# Reshaping a helical minibinder against a MarR family regulator

The starting design is a 69-residue minibinder that lays two helices against a MarR family DNA-binding transcriptional regulator from Paenibacillus. All structures and binding effects here are model predictions, and experiments might show otherwise.

Target sequence: MSDLNIDKELTWLISDHMTEYVIAFAKIIDNEVSASQYFILQTIEESGPKTSSELAALLGVSLPAITNLTNKLETKGYVERQVMHEDRRNIRVMITAQGKAIVERMQEKHCKLSESLLTTFSQEEKERLVLAYRKMIQVLKQEAGMQTVDREKAE

Starting binder: MSSSSSSTIERAGYRGAYYMIQHAKRRGGDEEKFREIADAFRSLFADFVDDLEEFDRSLEEAVEEALDR

Co-folded model of the target and the binder:
């Protein structure tokens, strides 16, 4: 059986897809916010107010980087900070109406990116793709978990 | 203050860009494609890197390497 040719082609197509998707996504980023700022806004819109520590953990970045990004978003009027009643040290970042408008605009652009691809597939093809993507994601998570544990002290 | 090494996401950003540029080279891509990839990664990662000048230099080196320069 010549399974090697199919495996090689799939490996190349996965890389082509990732490359073209990254390029396409970067091009829809609005000049009003950076990609990282958009991810912060989307996270808060989807999950509600977050502390800087929670955002840093969710995004896998340093606390100083998150603090800098949220300060920029606050200056633009896209987020604001709220102190919880019981603990002044529990300051949460909230999205504003202007921030929500940015998220909605970027979500619409992102949905258009996917739309033409999805309409080209039959229902049966979509179902097979879901299964294939689930398997690929699971394998990639296993590989990441098996290779290293972050050697820095994590809590 | 920066870590003793690049952050995890900073390293992933450079490695991803390098991989995609080399892949584009193998697929017959040209300088325009390599710079498109580098620009995308700069846009996606700029706010996460501690030393943007060094990150930009690394991206340029990846492009130059793909061009055999």
């Amino acid at each position: 059986m010549s399974d090697l040719n199919i495996d090689k082609e799939l490996t190349w197509l996965i890389s082509d897809h990732m490359t073209e998707y990254v390029i396409a996504f970067a091009k829809i980023i609005d000049n009003e916010v950076s990609a990282s700022q958009y991810f912060i806004l989307q996270t808060i819109e989807e999950s509600g107010p977050k502390t800087s520590s929670e955002l840093a953990a969710l995004l896998g970045v340093s606390l100083p980087a998150i603090t800098n990004l949220t300060n920029k978003l606050e200056t633009k009027g896209y987020v604001e900070r709220q102190v919880m009643h019981e603990d002044r040290r529990n300051i949460r970042v909230m999205i504003t109406a202007q921030g929500k408008a940015i998220v909605e605009r970027m979500q619409e652009k992102h949905c258009k990116l996917s739309e033409s691809l999805l309409t080209t597939f039959s229902q049966e093809e979509k179902e097979r793709l879901v299964l294939a993507y689930r398997k690929m994601i699971q394998v990639l998570k296993q590989e990441a978990g098996m290779q290293t544990v972050d050697r820095e002290k994590a809590e | 203050m920066s870590s003793s090494s690049s952050s995890t996401i900073e390293r992933a950003g450079y490695r991803g860009a390098y991989y995609m540029i080399q892949h584009a080279k193998r697929r017959g891509g040209d300088e325009e494609k390599f710079r498109e990839i580098a620009d995308a990664f700069r846009s996606l990662f700029a706010d996460f890197v501690d030393d943007l000048e060094e990150f930009d230099r690394s991206l340029e080196e990846a492009v130059e390497e793909a061009l055999d320069r």

Target residues are always labelled as such; all others belong to the binder. On helix 1, I9 touches target V61, while Y19, M20, H23 and R27 cover the stretch from target W12 to V22. On helix 2, I37, A40, F41 and L44 follow the surface from target T19 to A26, with K33 and E36 forming salt bridges alongside. D47 and F48 reach a patch around target S36 and L69.

## The central surface and its margins

The predicted annotation for M20E+I37T is affinity-reducing. In the starting design, M20 rests against target M18, T19 and V22, and I37 against target T19 and I23. The candidate cannot be placed reliably on the target. Polar side chains probably suit this largely nonpolar surface poorly, though the two effects cannot be separated. The starting design remains the reference, the best design so far.

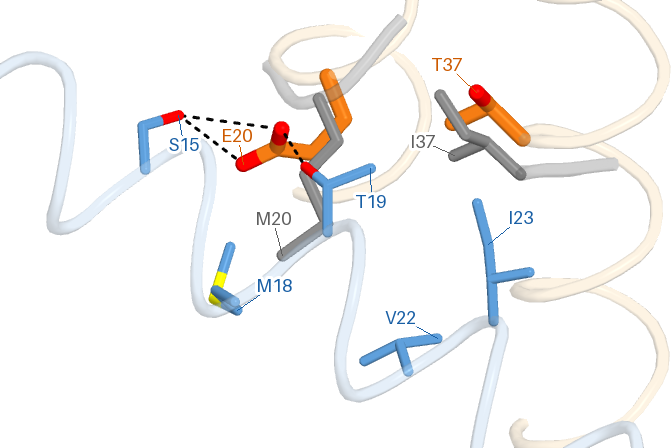
M20E+I37T near target M18, T19, V22 and I23, with old side chains gray, new ones orange and target residues blue. The close-ups each come from a single predicted structure, whose polar contacts are dashed; some don't hold up in repeat predictions, and the text doesn't count them.

The A46G variant shows better predicted binding and becomes the reference. Neither alanine nor glycine at this helix 2 position keeps steady contact with the target. Nearby, loop residue D50 gains a hydrogen bond to target S62. Glycine may let the end of the helix adjust, but no direct contact explains the gain.

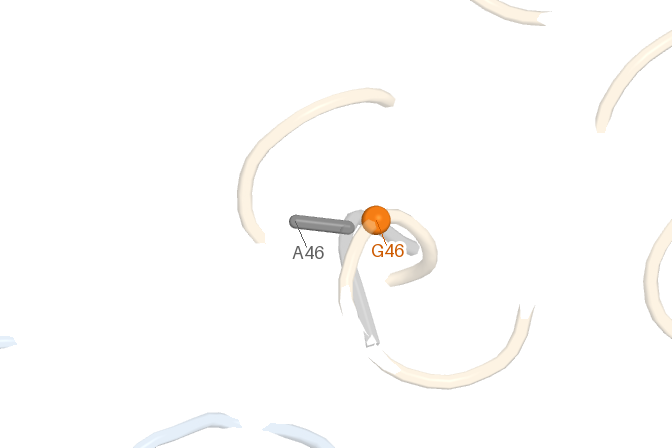
A46G, with no target residue close enough to draw.

Here is the call for I9L: modelled binding is about flat. Leucine keeps the contact with target V61 and adds target G60, while R26 comes against target W12. These additions bring no clear benefit, and I9 stays.

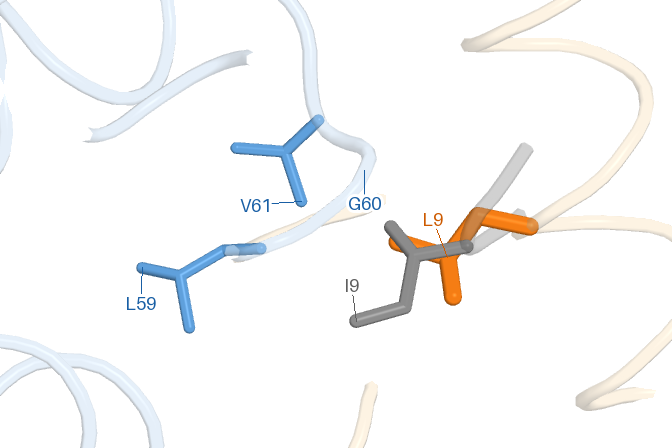
I9L beside target L59, G60 and V61.

## Helix 2 and its neighbours

Carrying I37Q, the modelled complex appears far less stable than the reference. Isoleucine lies against target T19 and I23, whereas the glutamine candidate has no dependable bound arrangement. An amide is plausibly a poor substitute for compact hydrocarbon here.

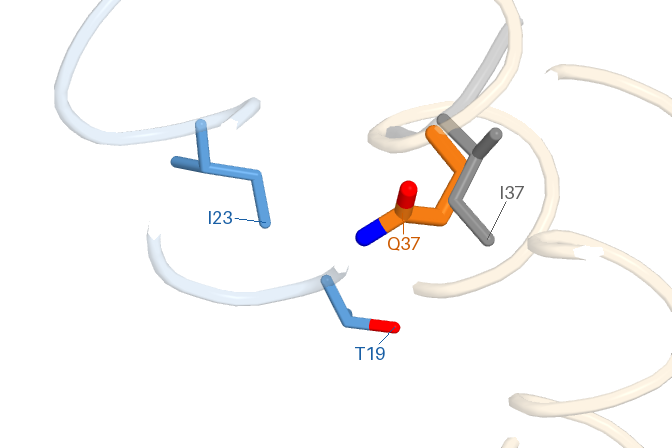
I37Q beside target T19 and I23.

If D47W is tested, it is expected to come out far behind the reference. D47 hydrogen-bonds to target S34 and S36 and touches target L69. With tryptophan, the binder's placement becomes uncertain. The large ring cannot accept hydrogen bonds as a carboxylate does, and it may also crowd the site.

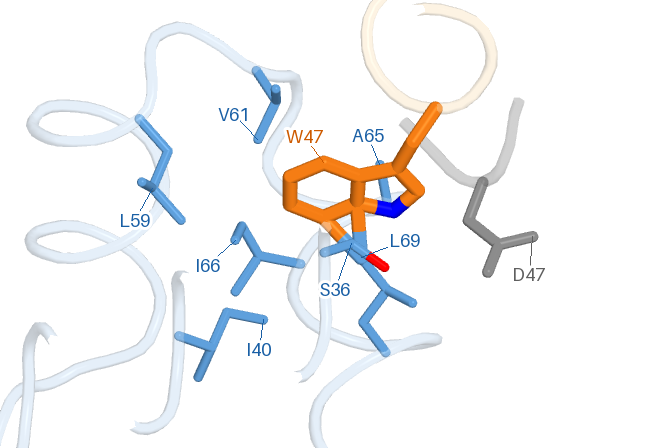
D47W among target S36, I40, V61 and L69.

S43D+L44Y is annotated as affinity-reducing in the prediction. Position 43 trades a hydrogen bond to target D30 for one to the backbone of target A35. Y44 keeps leucine's contacts with target F25, A26 and A35 and bonds to the backbone of target V22. D47 gains a salt bridge to target K72, but A40 loses target I23. The ring may displace nearby packing, or the new aspartate may be repelled by target D30.

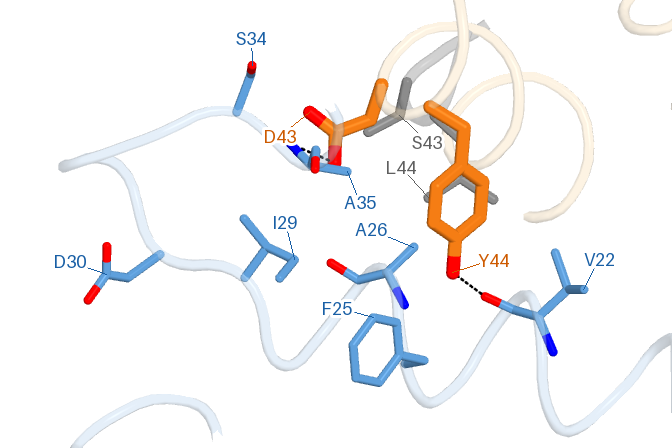
S43D+L44Y near target V22, F25, A26, D30 and A35.

The H23T+D50N variant shows poorer computed binding. In the reference, H23 leans on target S15 and D50 hydrogen-bonds to target S62. Each replacement only grazes that partner, so loosening at either end of the interface could be responsible.

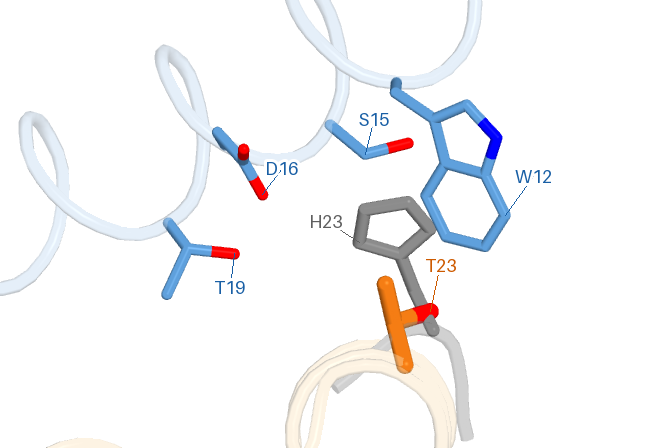
H23T near target W12, S15, D16 and T19.

The call for I37Y is that predicted binding is sharply down. Tyrosine still meets target T19 and I23 and adds a hydrogen bond to target E20, so the contacts alone do not explain the drop. Taken with glutamine, this suggests that the site needs isoleucine's compact shape as well as its nonpolar character.

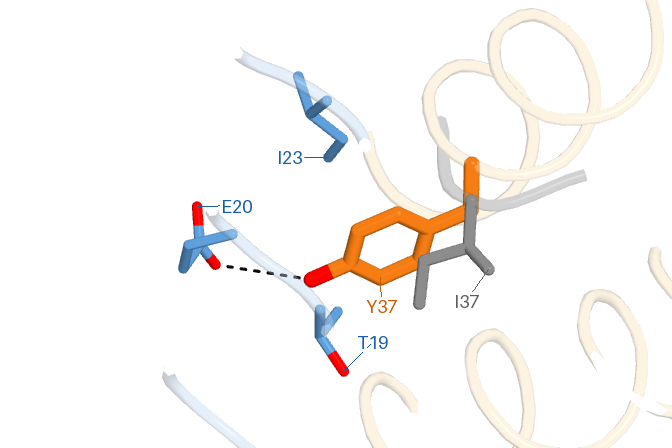
I37Y beside target T19, E20 and I23.

With H23T+D47M, the computed complex appears much less stable than the reference. No trustworthy binding mode emerges to replace the one with H23 on target S15 and D47 bonded to target S34 and S36. Losing the carboxylate is a plausible cause, as with tryptophan, but H23T may contribute.

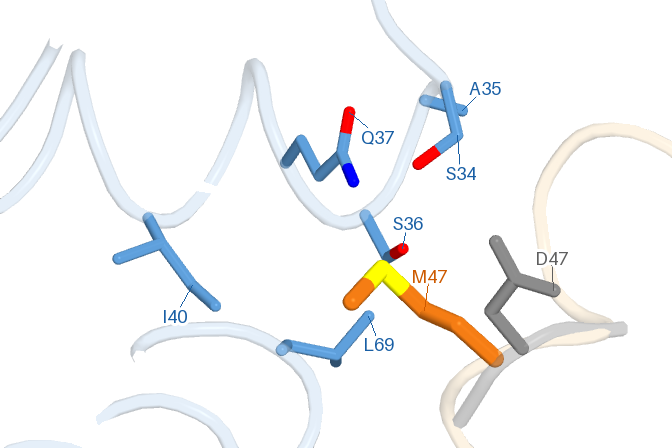
D47M, laid onto the earlier design's pose, near target S34, S36, I40 and L69.

## Around the target loop and serine patch

If I9A is tested, it is predicted to finish about level with the reference. Alanine gives up the contact with target V61 and finds no steady substitute. Since leucine is also neutral, this side chain seems to contribute little. The reference still carries only A46G.

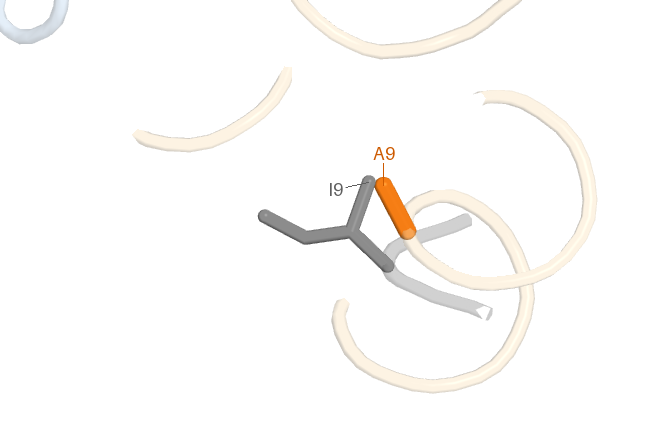
I9A, with the old binder laid onto the new pose and no target residue close enough to draw.

For T8R+D47E, the predicted annotation is affinity-enhancing, and both changes enter the reference. T8 only brushes target G60, whereas R8 settles against it and hydrogen-bonds to the backbone of target A57. E47 keeps target S34 and L69, drops the bond to target S36 and forms a salt bridge with target K72. F48 also gains target I40. The longer acid may reach the lysine more comfortably, although aspartate makes that bridge in the starting design, and neither change is tried alone.

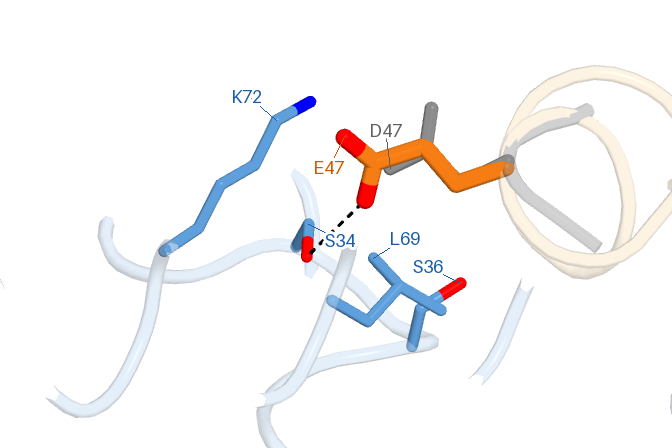
D47E among target S34, S36, L69 and K72.

The E47H variant shows far poorer predicted binding. Glutamate engages target S34, L69 and K72, while the histidine candidate has no well-defined position on the target. Like tryptophan and methionine, histidine lacks the negative charge that this serine and lysine patch appears to favor.

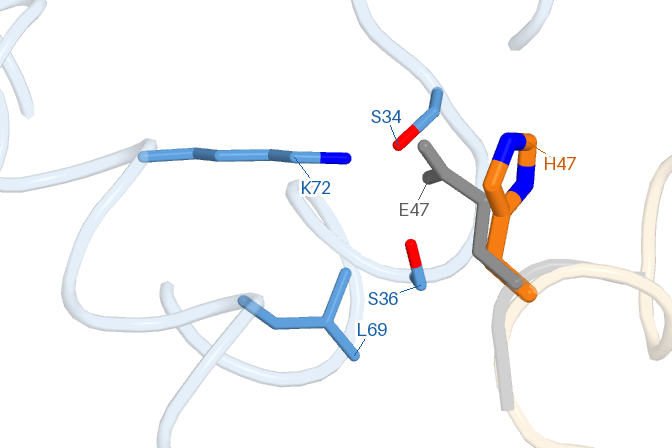
E47H among target S34, S36, L69 and K72.

## The nonpolar face of helix 2

Here is the call for E36D+I37F: computed binding is steeply down. The shorter D36 loses the salt bridge to target K27 and scarcely reaches target I23. F37 touches target T19 and I23, where I37 in this reference meets only the former. Y19 gains target M18, but R8 and I9 lose their hydrogen bonds to the backbone of target A57 and G60. A ring at 37 may shift the binder, though the lost bridge could also matter.

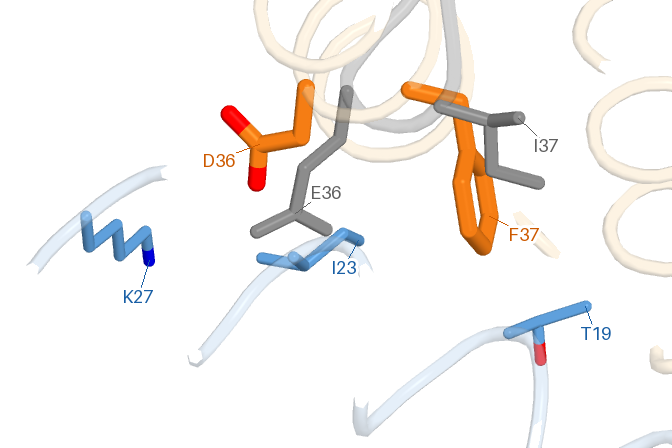
E36D+I37F beside target T19, I23 and K27.

Carrying K33Y+F48Y, the modelled complex looks far less stable than the reference. Y33 replaces a salt bridge to target E20 with a hydrogen bond, and lies against target E20 and I23. F48 nestles among target S36, F39, I40, V61 and L69, of which Y48 retains only S36 and V61. R8 and D50 also lose their holds on the target. The hydroxyl may fit poorly in this mostly nonpolar pocket, but its effect cannot be separated from the lost charge at 33.

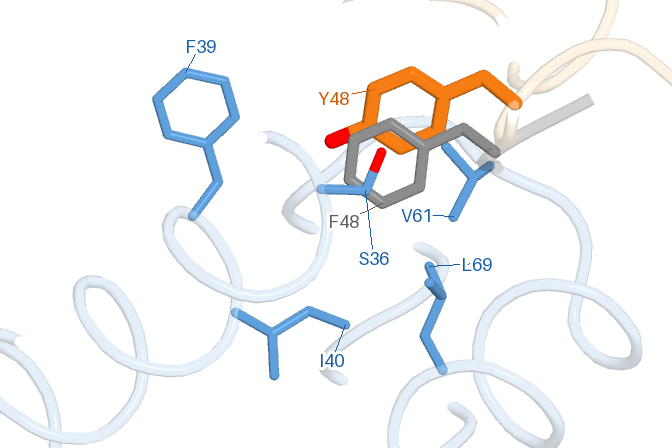
F48Y among target S36, F39, I40, V61 and L69.

If L44V is tested, it is expected to fall well behind the reference. Valine still touches target F25, A26 and A35, while F48 loses target I40. That modest difference hardly explains so large a drop. Valine is shorter and less favorable in a helix, so it may fill the site loosely or disturb helix 2.

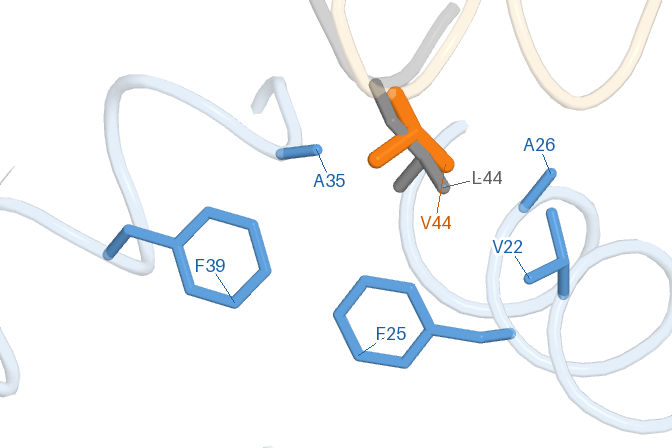
L44V near target V22, F25, A26, A35 and F39.

## The face of helix 1

The computed annotation for A12E+M20L is affinity-enhancing, and the pair joins the reference. Position 12 has no lasting target contact before or after. L20 touches only target M18, where methionine also reaches target T19 and V22, so the contacts do not explain the gain. Leucine's lower flexibility or an effect of E12 within the binder might help.

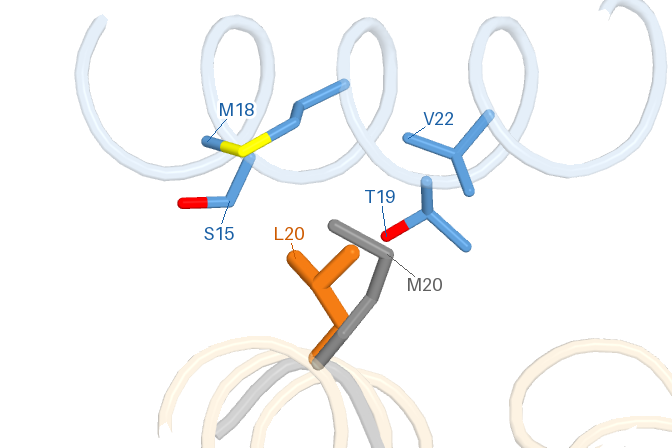
M20L near target S15, M18, T19 and V22.

The H23L variant shows poorer modelled binding, so H23 stays. Histidine here lies against target W12, S15 and D16 and hydrogen-bonds to the last of these. Leucine keeps only target W12, and Y19 loses its hydrogen bond to target S15. A polar ring seems to suit this spot, consistent with both candidates containing H23T.

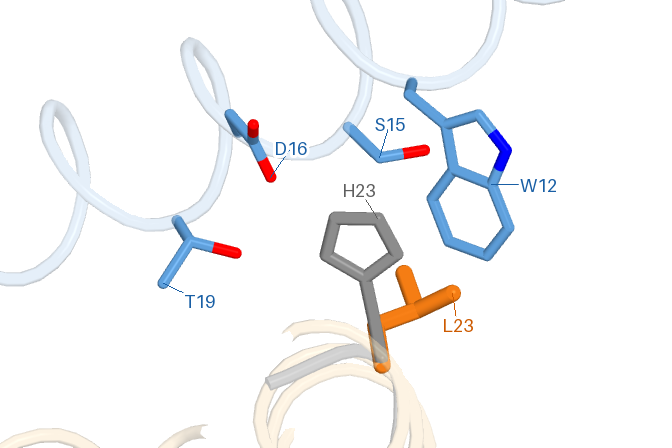
H23L near target W12, S15, D16 and T19.

## The whole interface

The best design carries T8R+A12E+M20L+A46G+D47E. It is predicted to bind far better than the start, with a confidently modelled interface.

Final binder: MSSSSSSRIEREGYRGAYYLIQHAKRRGGDEEKFREIADAFRSLFGEFVDDLEEFDRSLEEAVEEALDR

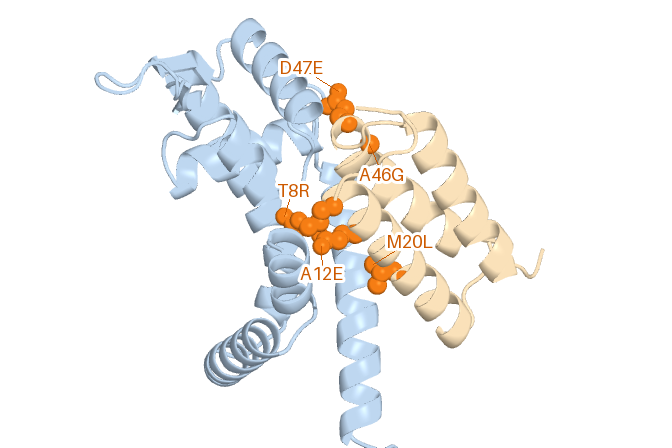
The final complex, with the target pale blue, the binder pale orange and side chains that differ from the start as orange spheres.

The predictions favor a closely fitted nonpolar face on helix 2: compact isoleucine at 37 over target T19, leucine at 44 against target F25, A26 and A35, and phenylalanine at 48 beside target F39, I40 and L69. They also favor an acid at 47, facing target S34 and K72, and histidine at 23, beside target W12 and D16.

The support for F48 comes only from paired changes. So does that for R8 at the target backbone, nonpolar L20, D50 at target S62, and the salt bridges from K33 and E36 to target E20 and K27. Glycine is favored over alanine at 46, and position 9 tolerates both leucine and alanine.

The predictions argue against polar or aromatic replacements at 37, valine at 44, loss of the acid at 47, leucine at 23 and, less certainly, tyrosine at 44 or 48. On this target, an added hydrogen bond does not appear to make up for a side chain that fits the nonpolar surface poorly.